An aspartate at the end of a strand, with other acidic side chains and a lysine close by, was the landmark of this site. The target was a response regulator transcription factor from the Bacteroidota/Chlorobiota group, and in such regulators this aspartate typically receives a phosphoryl group.

The target sequence was: MEDNLIKVIVADDHTLVRDGIAEMVTAIGKYEVLAKVSNGKEAFEYAELLNPDIVLMDVDMPVMNGLEATQRIKSQLKGVKVVVLTMHGDPALIKRMMEIGAEGFLLKNSDREEFIDALDRVSHGKTYFSSDAAQAVISGKHVTPGNFTVGTDSILASTLSEREIEILRLVAEGFSNKEIGEKLFISHRTVDTHRTNLMKKLEIHNTAGLVRFALNNGLTQS

The starting design, a helical minibinder of 65 residues, was: SKRRLEWYLRKLKEERERLARKIERLEREGLHTGEALHAHFMAKRRLPKLEFFIRVLKKVIERMQ

Folding the sequences together gives this model.
């Protein structure tokens, strides 16, 4: 029973991508994939059970689920390192992951050799944060490439009522249900109902998902 | 197993094309139902992730040569 291999858990809700990542990690020859999981709850539970060296955490699953799981892992499972996989340069997400202590952070712009390099550096006790990730946090600007404001934002926003857009914008700015109710002159219970309906309509399961949706679609006040 | 990675690369490219066609179809038909809007939103989020892993996987395979 040889255990010289670095033990990895892969968390991604897209089965084909998850299985491909696991196969790729195995093919490098330095890693053993202990489990393939589909959400952040499973990621934490399997990390607790199996004590891996690294969790590859795709936060493009329901974003708060991956964020919450990373926070739990870093606070409760001291030997376990987390490499975050995200395809968007959302400064709020990057800042939060750095604050909770994730050891690696891969952005879309770092796609050449960076996946392999990130795993190697983190496996040796180092961190991997590209200068683009650090710059996004410092500038506070979203660095996702391309056509963000063209072809998507107005279509998705057009199905939301004016009230739903108001609530989504205020959620993305960090206001509580009570604060939103005060600003819109409605009860916090009514705000909660709107948020629940909004989440259901968009099939978004947590506040971070709503925040990410609002940011990706240009719905926040700058 | 280079052949297994080549298989996954092919499958990821097929999925990329499927999502790209789905996005085009949904945009052409209009986003008039909640189901169409959700499908469009999810495909637009997933496509860049596939493109990223396709590029990474190509690099891994190239290094095995």
């Amino acid at each position: 029973m040889e255990d010289n291999l670095i033990k990895v858990i892969v968390a991604d809700d897209h089965t084909l991508v998850r299985d491909g990542i696991a196969e790729m990690v195995t093919a490098i020859g330095k890693y053993e994939v202990l489990a393939k999981v589909s959400n952040g709850k499973e990621a934490f539970e399997y990390a607790e059970l199996l004590n891996p060296d690294i969790v590859l955490m795709d936060v493009d699953m329901p974003v708060m689920n991956g964020l919450e799981a990373t926070q739990r892992i870093k606070s409760q499972l001291k030997g376990v390192k987390v490499v975050v996989l995200t395809m968007h340069g959302d400064p709020a997400l990057i800042k939060r992951m750095m604050e909770i202590g994730a050891e690696g952070f891969l952005l879309k712009n770092s796609d050449r050799e960076e996946f392999i390099d990130a795993l190697d550096r983190v496996s040796h006790g180092k961190t991997y944060f590209s200068s683009d990730a650090a710059q996004a946090v410092i500038s506070g600007k979203h660095v996702t490439p391309g056509n963000f404001t063209v072809g998507t934002d107005s279509i998705l926003a057009s199905t939301l009522s004016e009230r739903e857009i108001e609530i989504l914008r205020l959620v993305a700015e960090g206001f509580s249900n009570k604060e939103i109710g005060e600003k819109l002159f409605i009860s916090h219970r009514t705000v909660d109902t709107h948020r629940t309906n909004l989440m259901k309509k968009l099939e978004i399961h947590n506040t971070a998902g709503l925040v990410r949706f609002a940011l990706n679609n240009g719905l926040t006040q700058s | 197993s280079k052949r297994r990675l080549e298989w996954y690369l092919r499958k990821l490219k097929e999925e990329r094309e499927r999502l790209a066609r789905k996005i085009e179809r949904l945009e052409r038909e209009g986003l008039h139902t909640g189901e169409a809007l959700h499908a469009h939103f999810m495909a637009k989020r997933r496509l860049p992730k596939l493109e990223f892993f396709i590029r990474v996987l190509k690099k891994v395979i190239e290094r095995m040569q």

Every structure and change in binding described here was computed, and none was checked by experiment. Each mutant was made from the best design so far, the incumbent, and compared with it.

Our model estimated that H38K, in the binder's second helix, left binding about the same. Neither the histidine nor the lysine version could be placed reliably on the target, so no contacts explained the tie. The starting design remained the incumbent.

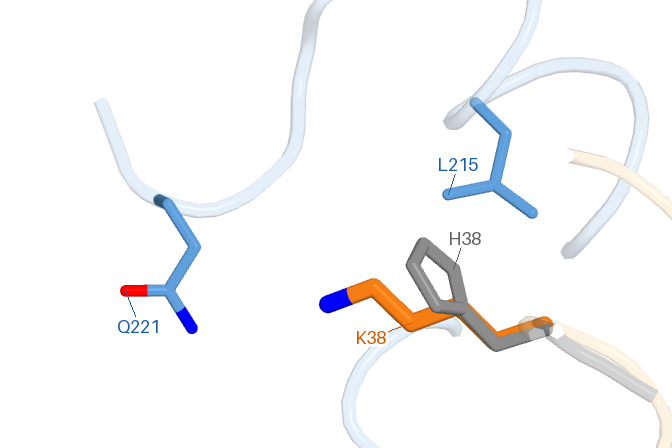
H38K is shown near target L215 and Q221, with the old binder laid onto the new pose, the old side chain gray, the new one orange and target residues blue. Here and below, any dashes link polar atoms that lie close in one sampled model; the description keeps to bonds found in a majority of the models.

The pair L5Y and F53S was evaluated next, and the mutant was predicted to bind more loosely than the incumbent. It put a larger aromatic residue in the first helix and removed one from the second. Without a dependable pose, neither substitution could be singled out, and both were dropped.

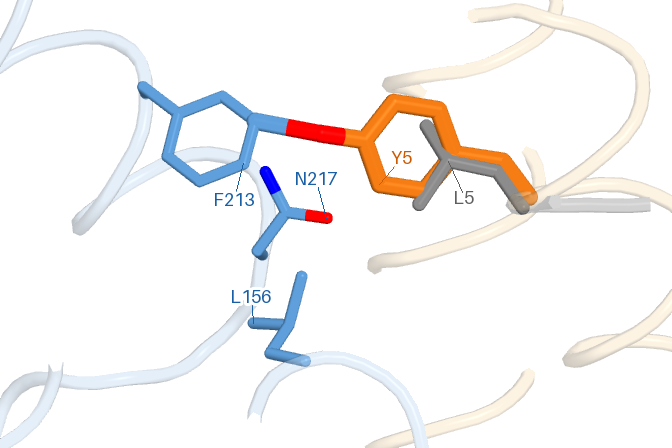
L5Y is shown near target L156, F213 and N217, with the old binder laid onto the new pose.

Scoring R55Y suggested poorer binding. A positive charge on the second helix gave way to a neutral ring, but the docking was still too uncertain to say why that hurt. The arginine stayed.

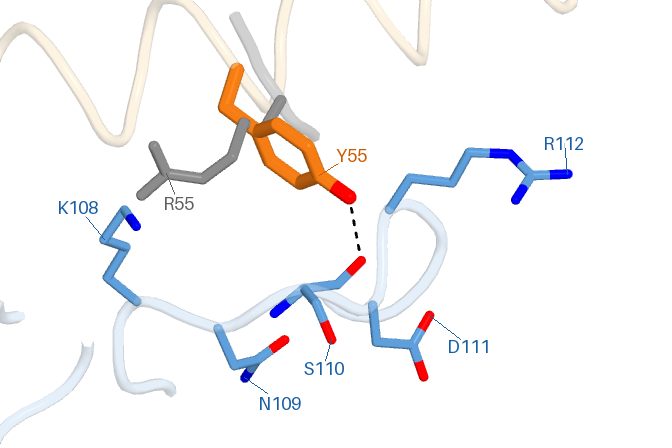
R55Y is shown beside target residues K108 through R112.

With R46D and F52W in place, the binder far outperformed the incumbent in the prediction, and a well-defined pose emerged. On the second helix, D46 rested against target H14. W52 lay among target I21, K108, N109 and F115 and hydrogen-bonded to the backbone of K108 and S110. Tryptophan offers both a broad nonpolar face and a hydrogen-bond donor, which plausibly suited a hydrophobic patch bordered by a loop. The substitutions came together, however, so the credit could not be divided. Both were carried forward.

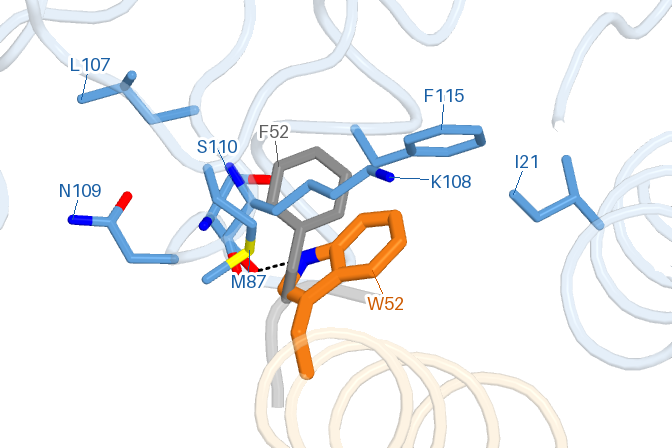
F52W is shown among target I21, K108, N109, S110 and F115.

The entry for R45H was a predicted regression from the new incumbent. R45, on the second helix, had formed a salt bridge with target D13. Histidine instead leaned on target D60 and P62 and hydrogen-bonded to the D60 backbone. These contacts and others gained elsewhere apparently did not repay the lost charge pair, so R45 was retained.

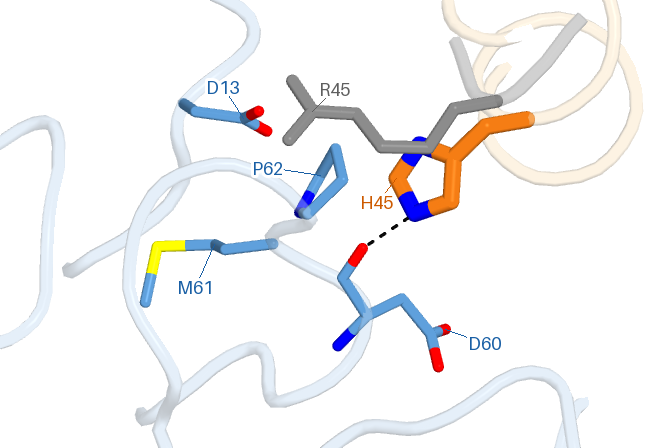
R45H is shown with target D13, D60, M61 and P62.

Our model estimated that L57Y greatly diminished binding. This second-helix leucine had touched target M24, whereas the mutant had no trustworthy pose. Tyrosine may have been too bulky for that spot on the target helix, and it was discarded.

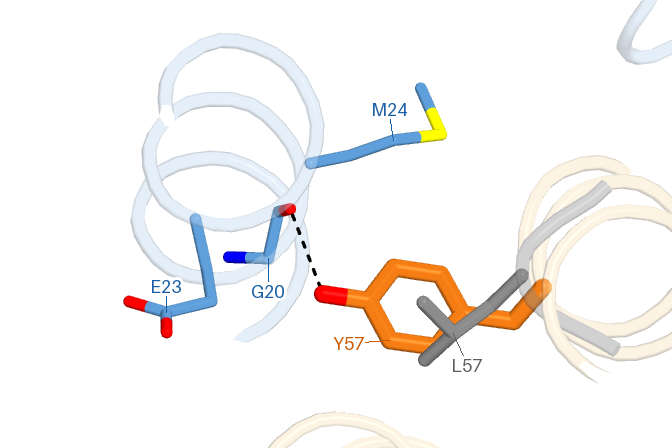
L57Y is shown with target G20, E23 and M24.

It was F41Y together with L57F that came next, giving a far looser predicted binder. Binder F41 had met target L215 and binder L57 had met target M24, but the mutant could not be positioned with confidence. A second setback with a ring at position 57 fitted a preference for leucine, although F41Y could also have contributed. Neither was kept.

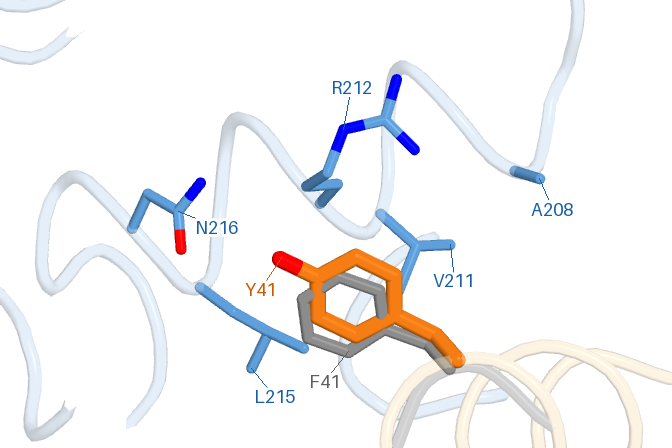
F41Y is shown near target R212, L215 and N216, with the mutant laid onto the earlier design's pose.

Scoring Y8E with R45S suggested much poorer binding. Y8, on the first helix, had spread across target L16, D19, G20 and E23, while R45 had paired with target D13. The mutant lacked a settled pose. Glutamate would bring negative charge toward D19 and E23, and serine could not form the salt bridge, so either might have done the damage. The incumbent stood.

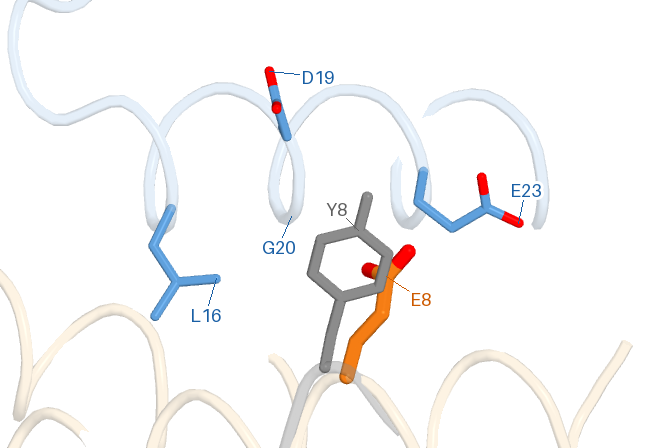
Y8E is shown near target L16, D19, G20 and E23, with the mutant laid onto the earlier design's pose.

With W52Y in place, the binder was predicted to underperform the incumbent by a wide margin. W52 had joined packing on target I21 and F115 to hydrogen bonding with the neighbouring loop, and without it the docking became uncertain. Since the earlier phenylalanine designs had also lacked a clear pose, the size and donor geometry of tryptophan probably mattered beyond aromatic character alone. W52 stayed.

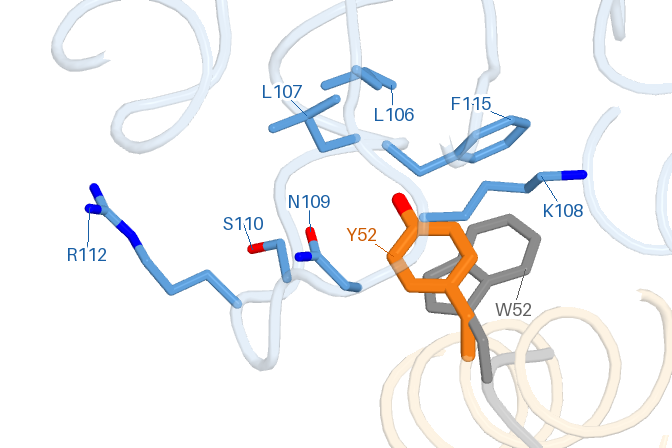
W52Y is shown with target K108, N109, S110 and F115.

For R63E, the entry was a predicted improvement on the incumbent. Near the end of the second helix, R63 had made a salt bridge with target E113 but also sat close to the like-charged target R112. Glutamate gave up the bridge and still touched R112, while binder E15 gained contact with target L16. Relief of repulsion seemed to outweigh the lost pairing, a reminder to judge a salt bridge along with its neighbours. R63E was carried forward.

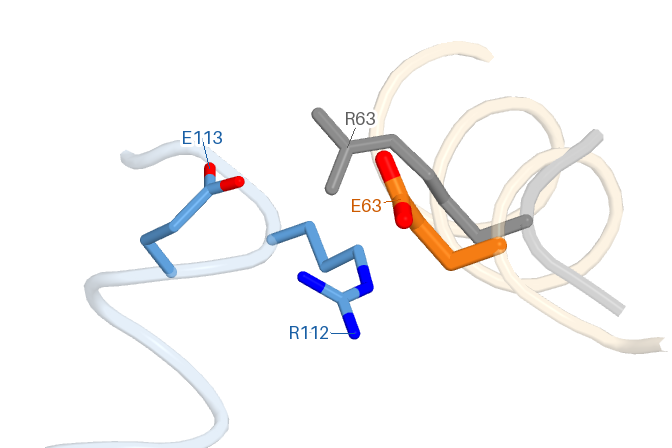
R63E is shown with target R112 and E113.

Our model estimated that K59G boosted binding. The second-helix lysine had lain against target R112, which glycine hardly reached. Binder V56 gained contact with target F115, while binder E15 and L50 eased away from target L16 and V17, respectively. Glycine usually costs helix stability, but removing a long, positive side chain beside R112 may have been worth more. This mutant became the incumbent.

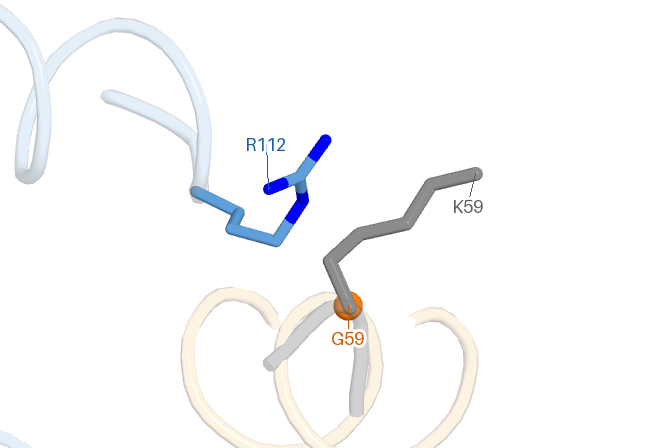
K59G is shown with target R112.

Next under evaluation was L5E, and the result was a far looser binder in the prediction. On the first helix, L5 had covered target E23, M24 and A27; with glutamate, no reliable arrangement was found. A carboxylate probably suited neither the nonpolar M24 and A27 nor the acidic E23. The leucine was retained.

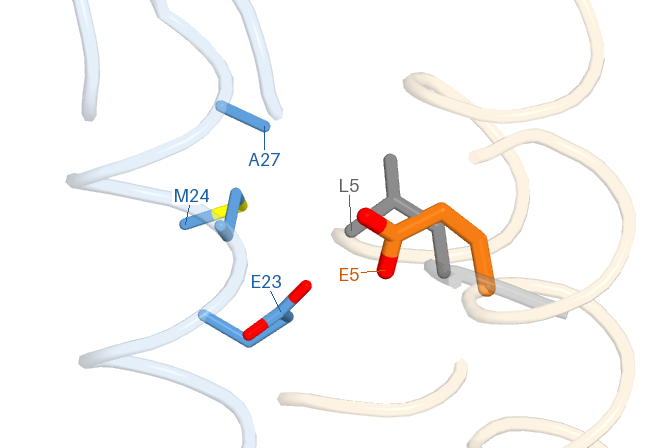
L5E is shown with target E23, M24 and A27.

Scoring F41L suggested essentially unchanged binding. Phenylalanine had touched target L215, and leucine touched target A157 instead. Both partners lay outside the main site, which may explain the tolerance. The incumbent kept F41.

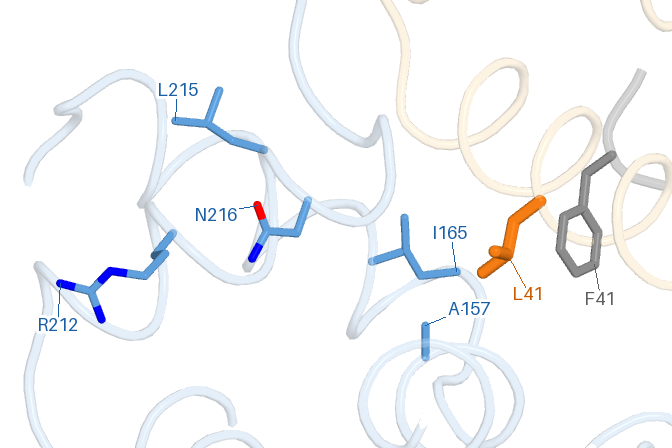
F41L is shown with target A157, I165 and L215.

With L50V in place, the binder was computed to outperform the incumbent. Leucine and valine alike only grazed target H14 and V17, so the direct contacts of this second-helix position did not explain the gain. On the first helix, however, E15 now hydrogen-bonded to target H14 and settled against both H14 and L16. The smaller side chain may have allowed that adjustment. L50V was carried forward.

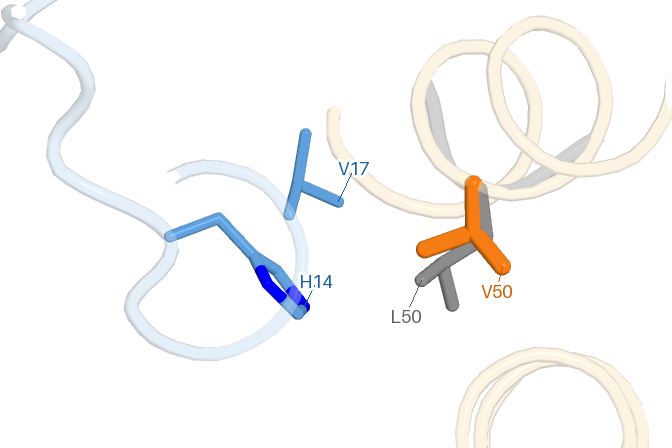
L50V is shown with target H14 and V17.

The entry for F53D was a large predicted regression. From the second helix, F53 had spanned target V17, G20, I21 and M24, whereas aspartate reached only V17. Binder L5 also lost its packing against target M24, as did binder K49 against target D12 and K108, and new contacts elsewhere did not compensate. A short, charged group was probably costly to bury on so nonpolar a surface. F53 stayed.

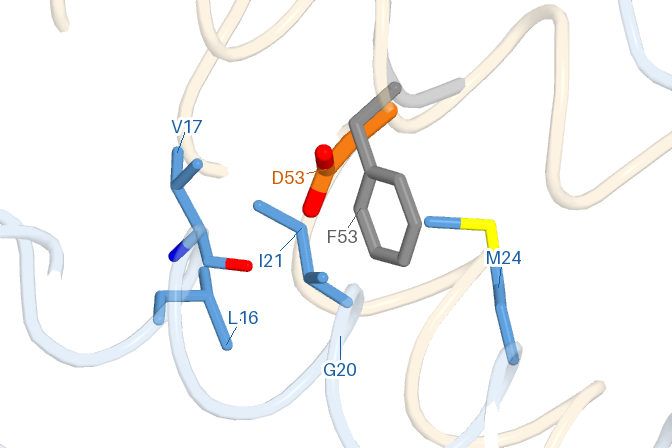
F53D is shown with target V17, G20, I21 and M24, with the old binder laid onto the new pose.

Our model estimated that K49L combined with F53V sharply diminished binding. K49 had reached from the second helix into the acidic pocket, forming salt bridges with target D12, D13 and the landmark aspartate D58, despite the nearby positive K108. Leucine lost these bridges and lay against target M87 and K108. V53 kept the partners of F53, but binder L5 and V60 lost contact with target M24, and binder Y8 with target G20. The missing charge was a likely cause, though the smaller residue at position 53 may have shared the blame. Both substitutions were dropped.

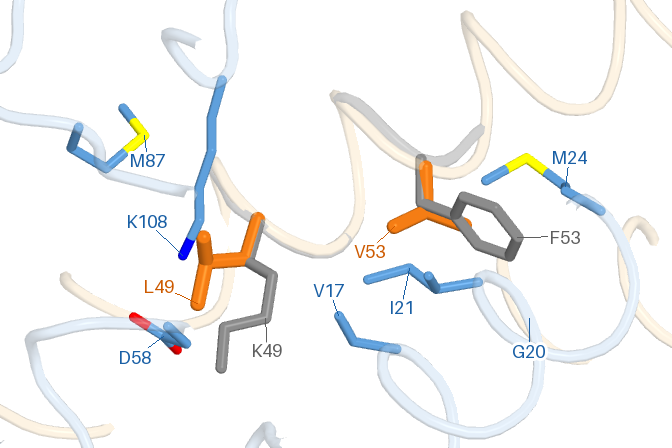
K49L and F53V are shown with target V17, M24, D58, M87 and K108, with the old binder laid onto the new pose.

The best design of the series carried R46D, L50V, F52W, K59G and R63E, and was predicted to bind far better than the start, with a confidently modelled interface.

Its sequence was: SKRRLEWYLRKLKEERERLARKIERLEREGLHTGEALHAHFMAKRDLPKVEWFIRVLKGVIEEMQ

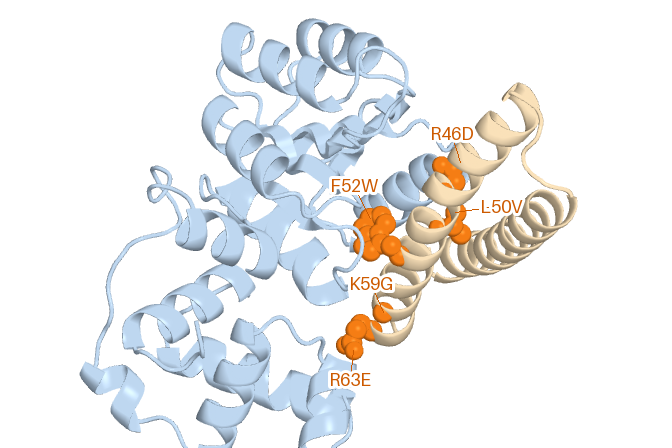
The whole final complex is shown with the target pale blue, the binder pale orange and the side chains that differ from the start as orange spheres.

Overall, the predictions favored a binder whose second helix carried tryptophan at 52, between target I21, F115 and the K108–S110 loop, with phenylalanine at 53 and leucine at 57 on the nonpolar face running from target V17 to M24. On the first helix, they favored leucine at 5 and tyrosine at 8 against the same target helix. The acidic pocket appeared best served by lysine at 49 and arginine at 45, although the evidence for positions 8 and 49 came only from double mutants.

Around that core, the predictions preferred valine to leucine at binder position 50, and glycine at 59 and glutamate at 63 to positive residues beside target R112. They argued against acidic side chains at 5 and 53, and probably at 8, against aromatic rings at 57, against tyrosine at 52, and against giving up the positive charges that faced the target's aspartates.